# Fitting an antibody to a DUF190 protein

The surface this antibody covers consists of two helices and several neighbouring loops on a DUF190 domain-containing protein from Chromatiaceae. It mixes charged side chains with a small hydrophobic patch. All structures and binding outcomes here are computed, and none has been measured.

Target: MSDLDTGPAAETDHAQTDRERGSENRLVWATMVRVYLTESDRGLKSLLKCLHDELGVLGATVTRGVAGFGASGVVHSAGLMDLATDLPLVLEFFDRPDRARIAIDRIKAFVEPSHIVSWSVSVECDDPARASH

Starting antibody Fv: VH: QVQLQQSGAELMKPGASVKISCKATGYTFINYKIEWVKQRPGHGLEWIGEILPKDGKTHYNEKFKGKATFTADKSSNTAYMQLSSLTSEDSAVYYCARLDYSEDFAIDYWGQGTSVTVSS VL: DIKMTQSPSSMYASLGERVTITCKASQDVDDELNWFQQKPGKSPKTLIYRADKLMDGVPSRFSGSGSGQDYSLTISSLEYEDMGIYYCLQLVYKVPTFGSGTKLEIK

Predicted complex (target, then binder):
Amino acid sequence: MSDLDTGPAAETDHAQTDRERGSENRLVWATMVRVYLTESDRGLKSLLKCLHDELGVLGATVTRGVAGFGASGVVHSAGLMDLATDLPLVLEFFDRPDRARIAIDRIKAFVEPSHIVSWSVSVECDDPARASH
Amino acid sequence: QVQLQQSGAELMKPGASVKISCKATGYTFINYKIEWVKQRPGHGLEWIGEILPKDGKTHYNEKFKGKATFTADKSSNTAYMQLSSLTSEDSAVYYCARLDYSEDFAIDYWGQGTSVTVSS
Amino acid sequence: DIKMTQSPSSMYASLGERVTITCKASQDVDDELNWFQQKPGKSPKTLIYRADKLMDGVPSRFSGSGSGQDYSLTISSLEYEDMGIYYCLQLVYKVPTFGSGTKLEIK
Repeated sequence: MSDLDTGPAAETDHAQTDRERGSENRLVWATMVRVYLTESDRGLKSLLKCLHDELGVLGATVTRGVAGFGASGVVHSAGLMDLATDLPLVLEFFDRPDRARIAIDRIKAFVEPSHIVSWSVSVECDDPARASH
Repeated sequence: QVQLQQSGAELMKPGASVKISCKATGYTFINYKIEWVKQRPGHGLEWIGEILPKDGKTHYNEKFKGKATFTADKSSNTAYMQLSSLTSEDSAVYYCARLDYSEDFAIDYWGQGTSVTVSS
Repeated sequence: DIKMTQSPSSMYASLGERVTITCKASQDVDDELNWFQQKPGKSPKTLIYRADKLMDGVPSRFSGSGSGQDYSLTISSLEYEDMGIYYCLQLVYKVPTFGSGTKLEIK
């Protein structure tokens, strides 16, 4: 579980009322990270293990694409009777911005930096004490 | 029978370029990566980079970017490595090797090596 | 880059002796470790992949073991044809890296 920043939401009297009812949610800032790979790229298993065991990322998802292309311009797709496809893969996770920066710097040992994309997101949080960090 | 047959030894002058070939037989060329490796006495083995002939996707060791360029010709089942701006540091035996990525990543077959000598 | 440290750098062993060569990685390589043999004047020959899996046609006297950062290649009973240099290789990270080699000589 990541410690997420409190989002830009301003504190008001209404926010205090919501906490008293015990159903309050707050938005916190996080960084979403995507890593673009293909099936022929080595190290995916080890990268997932690194995210979990070393970096403490609580969740990561790998999605297999049905088609795509990269800098080579060659389209990667599943074909009829193609037994050795090289389909696109996208590894995705999010964490606090400071932890995501650490994770990005670490995963550069596994992948080219140009294959790592990140952006800011807001995450729903049900515990104001956790969200303040 | 899987075989990687490399081009013959090269004696080169500084500043020149050389192109080493690696002809594959006995398997479906486009379904395996070709790895390129440099071996110098006293410096061990260094990975230069790789190419997947199916789509031409390459990865280079940063140390060799600008020095090495990989291509593959699917019609002749031949991979190529070009070394540019040769210096004495480029004198080595260069290997191509096949990487199987279908289940476990493994280098399973090696070419016989190509000796490149750069005279000063 | 991940440093791969082999021990010993060279050794003598007798025929029939059990030989163990080690390889230590500077970081976890998650069992994606290959062992290969190079005899003088010959191209390399891969013996072991994924730390402990024997390549087809490699004699059963060869075995691999280890995990994480620490790996070993064992020859259960040394034969004359086993002379050569042995290398480890990690295939985990963006840049695969080789060990410095272990020269194995008989007598």

Numbering is sequential along each chain. Antibody residues are marked heavy or light, and unmarked residues belong to the target. Each step modifies the template, the best design so far.

## 1. Heavy K57→N and light L91→V

Heavy K57, in CDR-H2, hydrogen-bonds to T38 and S40 and forms salt bridges with D41 and D86. Light L91, in CDR-L3, grazes R42. The substitutions likely make the antibody neither a tighter nor a looser binder, so the template stays.

Both new side chains make only glancing contact, and light Y93 loses a backbone hydrogen bond to R42. The contacts do not explain why these losses cost so little.

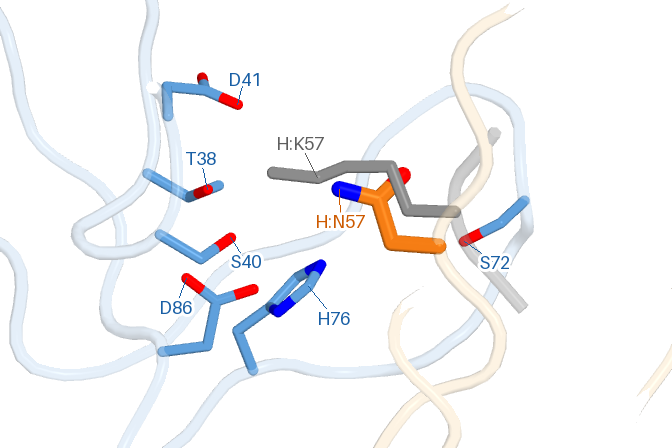
Heavy K57→N near T38, S40, D41 and D86, with the old side chain gray, the new one orange and target residues blue. Here and below, any dashes link polar atoms that lie close in one sampled model; the text counts only contacts that most of the models share.

## 2. Light Y93→I and light K94→L

In CDR-L3, light Y93 rests on A109 and F110, while light K94 lies against F110 and V111 and hydrogen-bonds to the K108 and A109 backbones. Both backbones bond to R42. Predicted recognition of the target is poorer, and the pair is dropped.

Packing persists and extends to E112, but the isoleucine lacks the R42 bond and the leucine lacks the K108 bond. Losing the aromatic ring or the lysine's amine could be responsible.

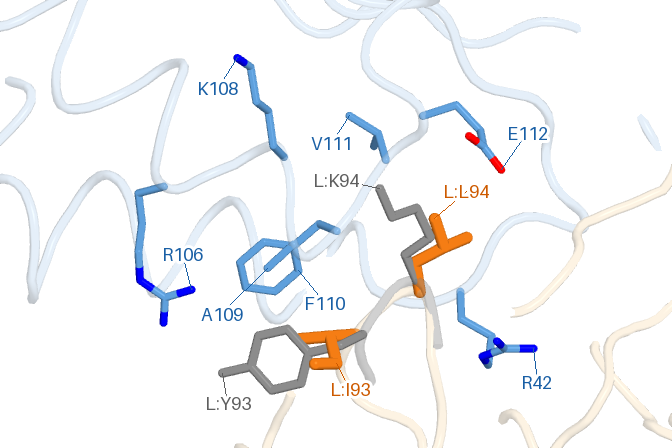
Light Y93→I and light K94→L near R42, K108, A109 and F110.

## 3. Heavy Y101→F

Heavy Y101, in CDR-H3, sits against S40. As for the consequences of this substitution, predicted binding holds, and the template stays.

Phenylalanine keeps the S40 contact, although heavy N31 slips off A84. The hydroxyl appears dispensable in this template.

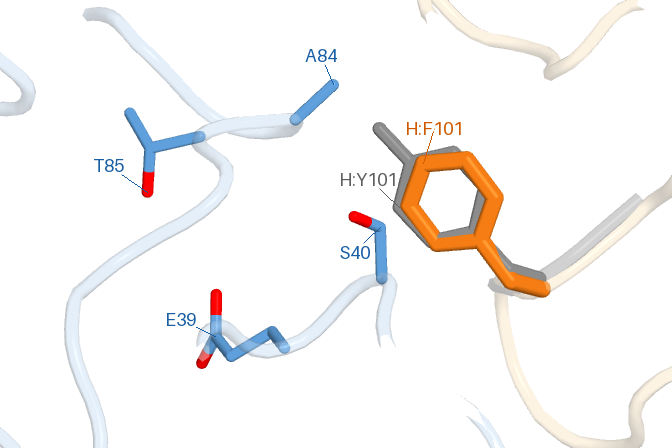
Heavy Y101→F near E39, S40, A84 and T85.

## 4. Heavy D55→W

Heavy D55, in CDR-H2, touches V74 and H76, hydrogen-bonds to H76 and lies near the similarly charged D86. The modelled variant looks like neither a better nor a worse binder and is not kept.

Tryptophan covers V74, H76 and D86. Added packing and relief of repulsion may offset the lost hydrogen bond.

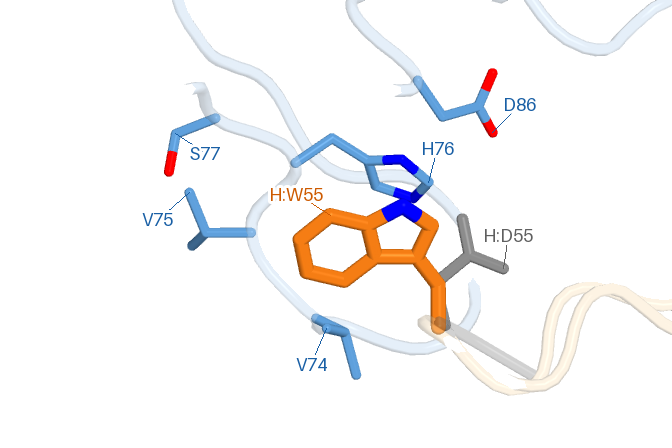
Heavy D55→W near V74, H76 and D86.

## 5. Light V92→D

Light V92, in CDR-L3, brushes R42, G43, S46 and F110. In this variant, the antibody's predicted hold on the target is weaker, so valine stays.

Aspartate hydrogen-bonds to S46, while light D30 stops packing there. Placing a carboxylate near F110 and another aspartate probably costs more than the bond returns.

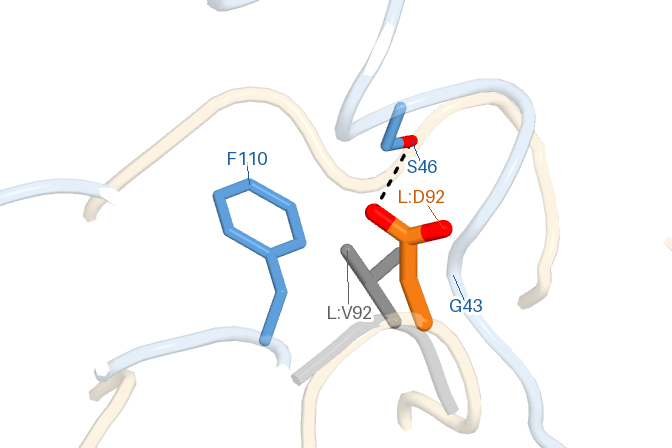
Light V92→D near G43, S46 and F110.

## 6. Light L91→V

Light L91, at the fringe of R42, now changes alone. The substitution likely leaves binding neither tighter nor looser, and the template stands.

Valine also only skims R42, and light Y93 again loses its backbone bond. Neither aliphatic side chain seems to offer the arginine much.

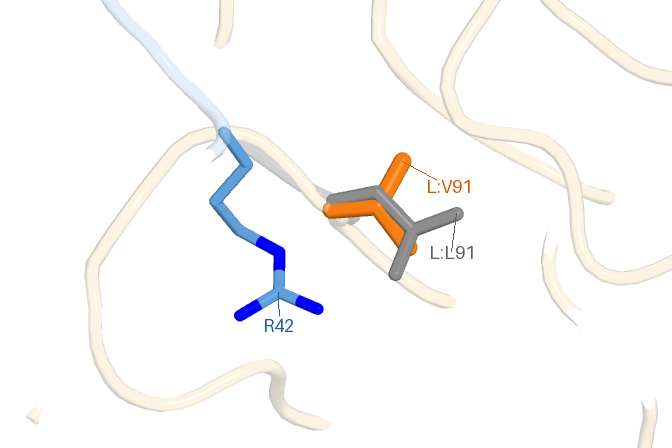
Light L91→V beside R42.

## 7. Heavy N31→S

Heavy N31, in CDR-H1, leans on A84. Predicted recognition of the target is better, and this variant becomes the template.

Serine scarcely reaches A84, but heavy Y101 gains a hydrogen bond to the T85 backbone. The benefit may be indirect, with a smaller side chain letting the target loop settle against CDR-H3.

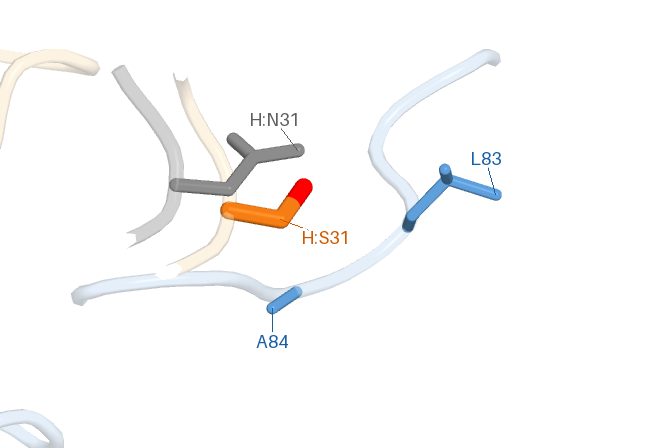
Heavy N31→S near L83 and A84.

## 8. Light D28→A and light K94→R

Light D28, in CDR-L1, only grazes K49 in this template, while light K94 engages R42 and the stretch from K108 to V111. The computed consequence is that binding holds, and neither substitution is kept.

Alanine makes no lasting contact. Arginine preserves the lysine's interactions and adds a salt bridge to E112, while light D30 loses its bridge to K49. Gain and loss may cancel.

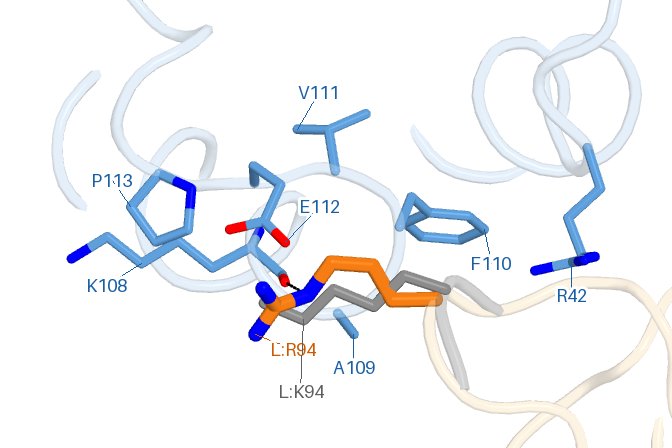
Light K94→R near R42, K108, F110 and E112.

## 9. Heavy E50→R

Heavy E50, in CDR-H2, forms a salt bridge with R42. The modelled variant looks like a far worse binder than the template and is discarded.

The complex cannot be placed reliably, so no new contacts can be read. The charge reversal probably replaces attraction to R42 with repulsion.

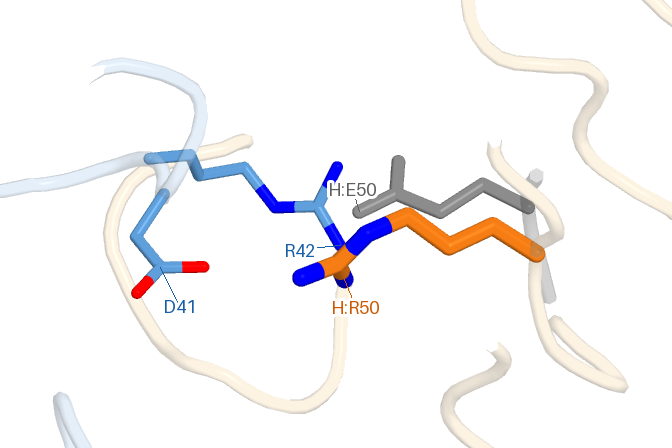
Heavy E50→R near D41 and R42.

## 10. Light D30→Y and light L91→Y

Light D30, in CDR-L1, touches and hydrogen-bonds to S46 and pairs with K49. Light L91 hardly meets R42. The antibody's predicted hold is stronger, and both substitutions join the template.

Light Y30 spreads over S46, K49, C50 and F110 and hydrogen-bonds to E54 and R106, spanning both helices. Light Y91 lies against R42 and hydrogen-bonds to it. A broad ring with a polar tip plausibly suits both sites, but this step cannot divide the credit.

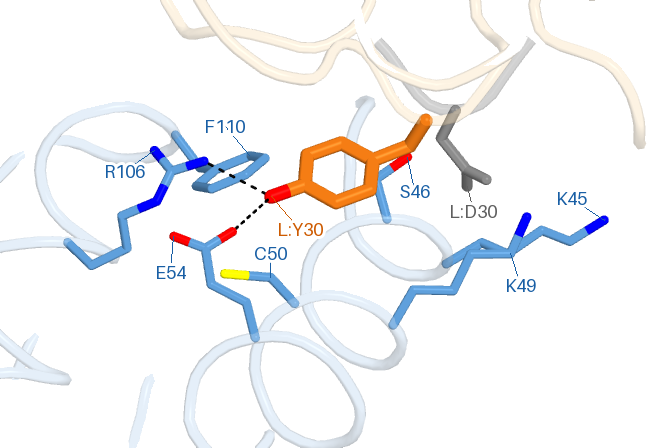
Light D30→Y near S46, K49, C50, E54, R106 and F110.

## 11. Light Y30→N and light Y93→N

Light Y30 spans the helices, while light Y93 covers A109 and F110 and bonds to R42 and R106. These substitutions likely make the antibody a much looser binder, so the template stays.

Light N30 reaches only S46 and K49, and light N93 only F110. New salt bridges form elsewhere, but light Y91 and heavy K54 lose hydrogen bonds. Asparagines are probably too small and polar to cover this patch.

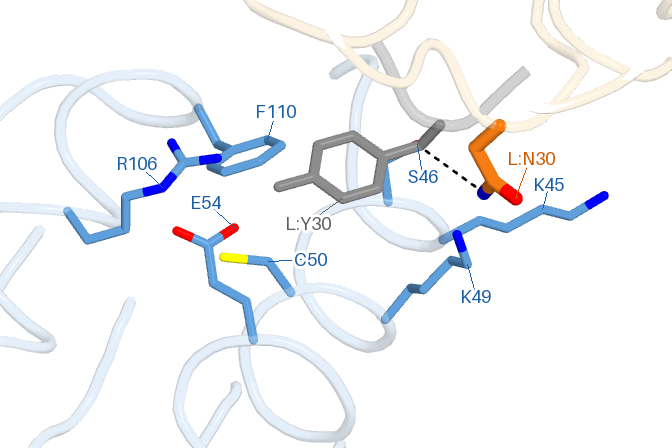
Light Y30→N near S46, K49, E54 and F110.

## 12. Heavy K54→R and light Y93→F

Heavy K54, in CDR-H2, pairs with D82, bonds to the A84 backbone and touches T85. Light Y93 bonds to R106 beside the hydrophobic patch. Predicted recognition is intact, and the template is retained.

Arginine keeps the D82 and A84 interactions, and phenylalanine still covers A109 and F110. The lost T85 contact and R106 bond seem minor when charge and ring are conserved.

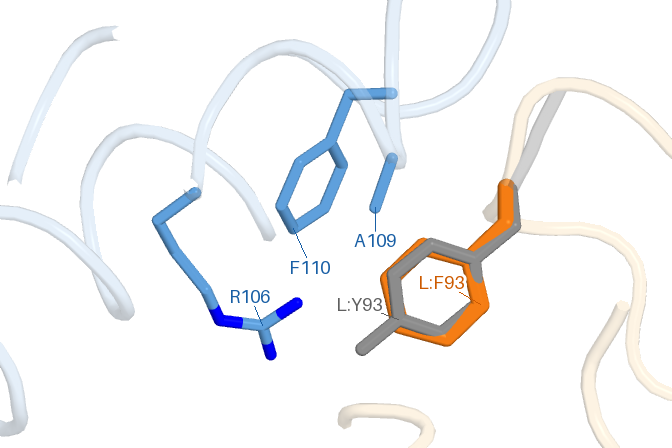
Light Y93→F near R106, A109 and F110.

## 13. Heavy Y101→R and light Y93→Q

Heavy Y101 now contacts E39, S40 and the T85 backbone, and light Y93 meets R42, R106, A109 and F110. The expected consequence is that binding worsens sharply, and both tyrosines stay.

Arginine adds a salt bridge to E39, and glutamine loses only the R106 bond. Elsewhere, heavy K33 trades its S40 bond for a bridge to D41, and heavy L52 leaves D86. These contacts do not readily explain so large a drop, though either ring may matter.

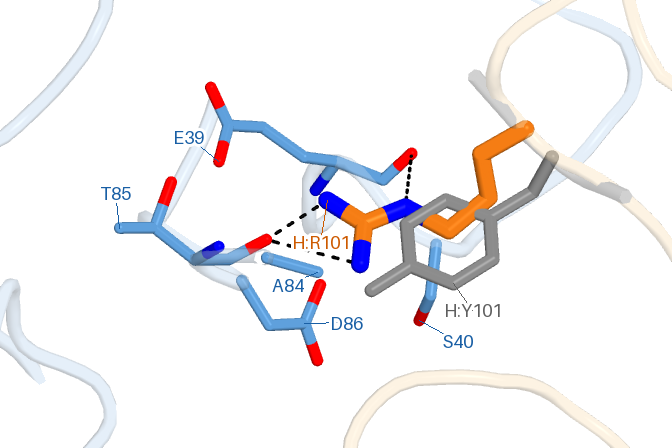
Heavy Y101→R near E39, S40 and T85.

## 14. Heavy L52→N and light Y30→D

Heavy L52, in CDR-H2, rests against D86, and light Y30 contacts both helices. The modelled variant looks like a much worse binder and is set aside.

Asparagine hydrogen-bonds to S40 and D86. Aspartate regains the K49 salt bridge but gives up C50, E54, R106 and F110. That lost reach is a plausible cause, although the heavy substitution may contribute.

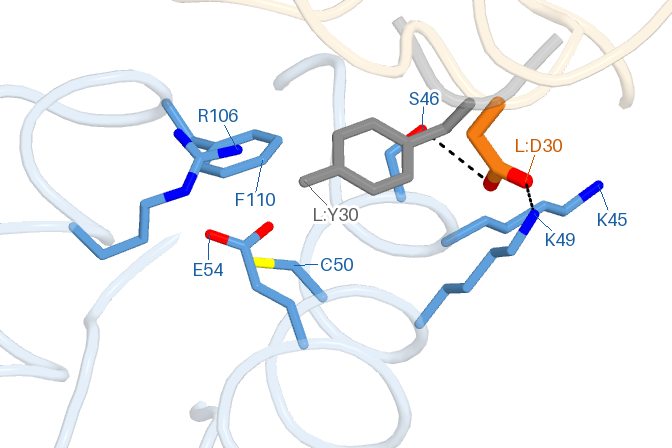
Light Y30→D near S46, K49, R106 and F110.

## 15. Light Y93→F

Light Y93, which bonds to R106 and covers A109 and F110, now changes alone. The antibody's predicted hold is unchanged, as is the template.

Phenylalanine retains the packing and the backbone bond to R42, losing only the R106 bond. The hydroxyl therefore seems to add little.

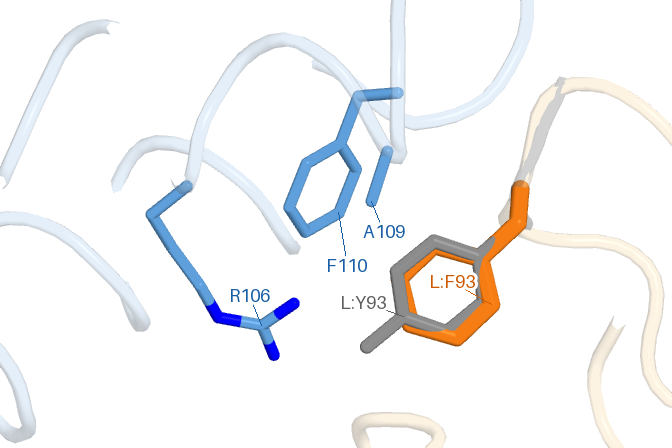
Light Y93→F beside R106, A109 and F110.

## 16. Light Y30→V

Light Y30 lies across S46, K49, C50 and F110 and bonds to E54 and R106. Valine likely makes the antibody a looser binder, so tyrosine stays.

Valine still touches S46, K49 and F110 but misses C50 and both hydrogen bonds, while heavy E103 gains a backbone bond to K45. This isolated substitution suggests that the position needs length or a polar tip as well as hydrophobic surface.

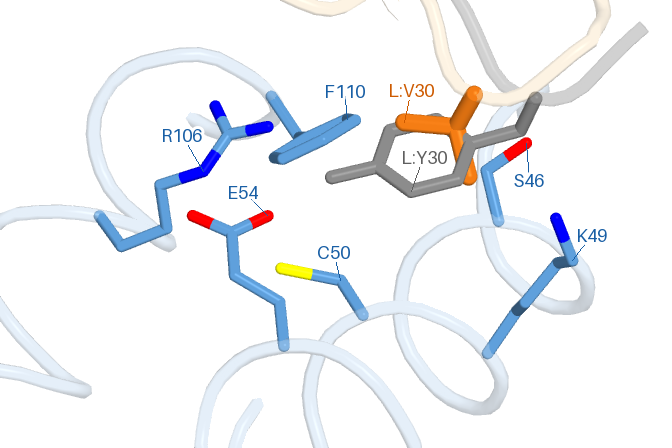
Light Y30→V near S46, C50, E54, R106 and F110.

## 17. Light D28→T

Light D28 has no persistent target contact in this template. Predicted recognition is intact, and the substitution is not adopted.

Threonine just brushes E54 and R106, and light Y30 gains packing against E54. The position appears peripheral.

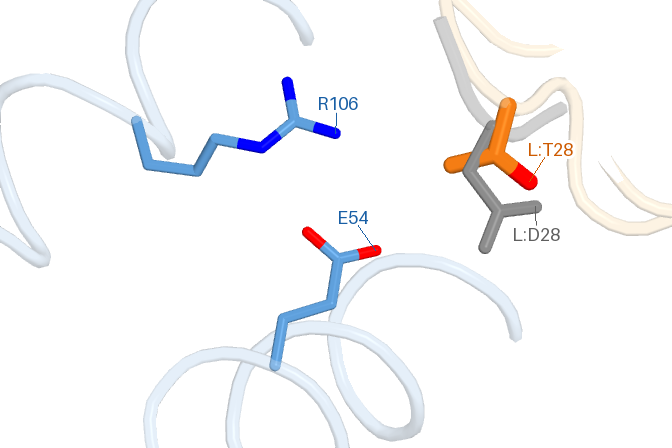
Light D28→T near E54 and R106.

## What the target wants

The best design carries heavy N31→S, light D30→Y and light L91→Y. It is predicted to bind far better than the starting antibody, with a confidently modelled interface.

Final antibody Fv: VH: QVQLQQSGAELMKPGASVKISCKATGYTFISYKIEWVKQRPGHGLEWIGEILPKDGKTHYNEKFKGKATFTADKSSNTAYMQLSSLTSEDSAVYYCARLDYSEDFAIDYWGQGTSVTVSS VL: DIKMTQSPSSMYASLGERVTITCKASQDVYDELNWFQQKPGKSPKTLIYRADKLMDGVPSRFSGSGSGQDYSLTISSLEYEDMGIYYCLQYVYKVPTFGSGTKLEIK

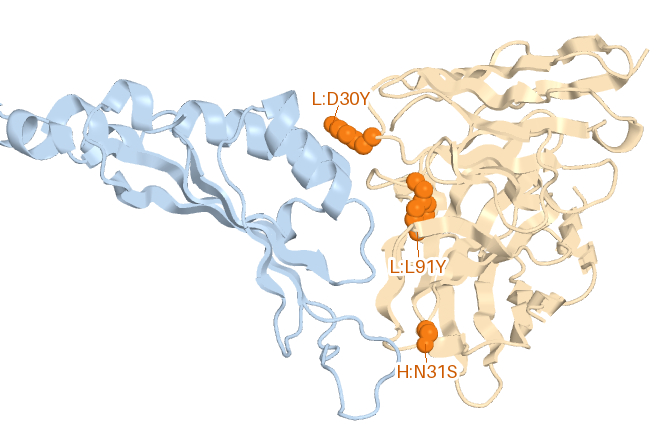
The final complex, with the target pale blue, the antibody pale orange and the substituted side chains as orange spheres.

The predictions favor surrounding R42 with an acid at heavy 50 and aromatic neighbours: heavy W47, heavy F105 and light Y91, whose individual contributions are untested. On the helices, they favor tyrosine at light 30, an aromatic ring at light 93, and lysine or arginine at light 94.

Along the loops, they favor a small serine at heavy 31 and accept tyrosine or phenylalanine at heavy 101 and lysine or arginine at heavy 54, facing D82. Heavy 55, heavy 57 and light 28 tolerate the substitutions tried.

They disfavor a positive charge at heavy 50, an acid at light 92, and smaller side chains at light 30. Every variant lacking a ring at light 93 also fares worse, though each carries a second substitution. New salt bridges do not rescue predicted binding in the variants that give up aromatic cover around F110.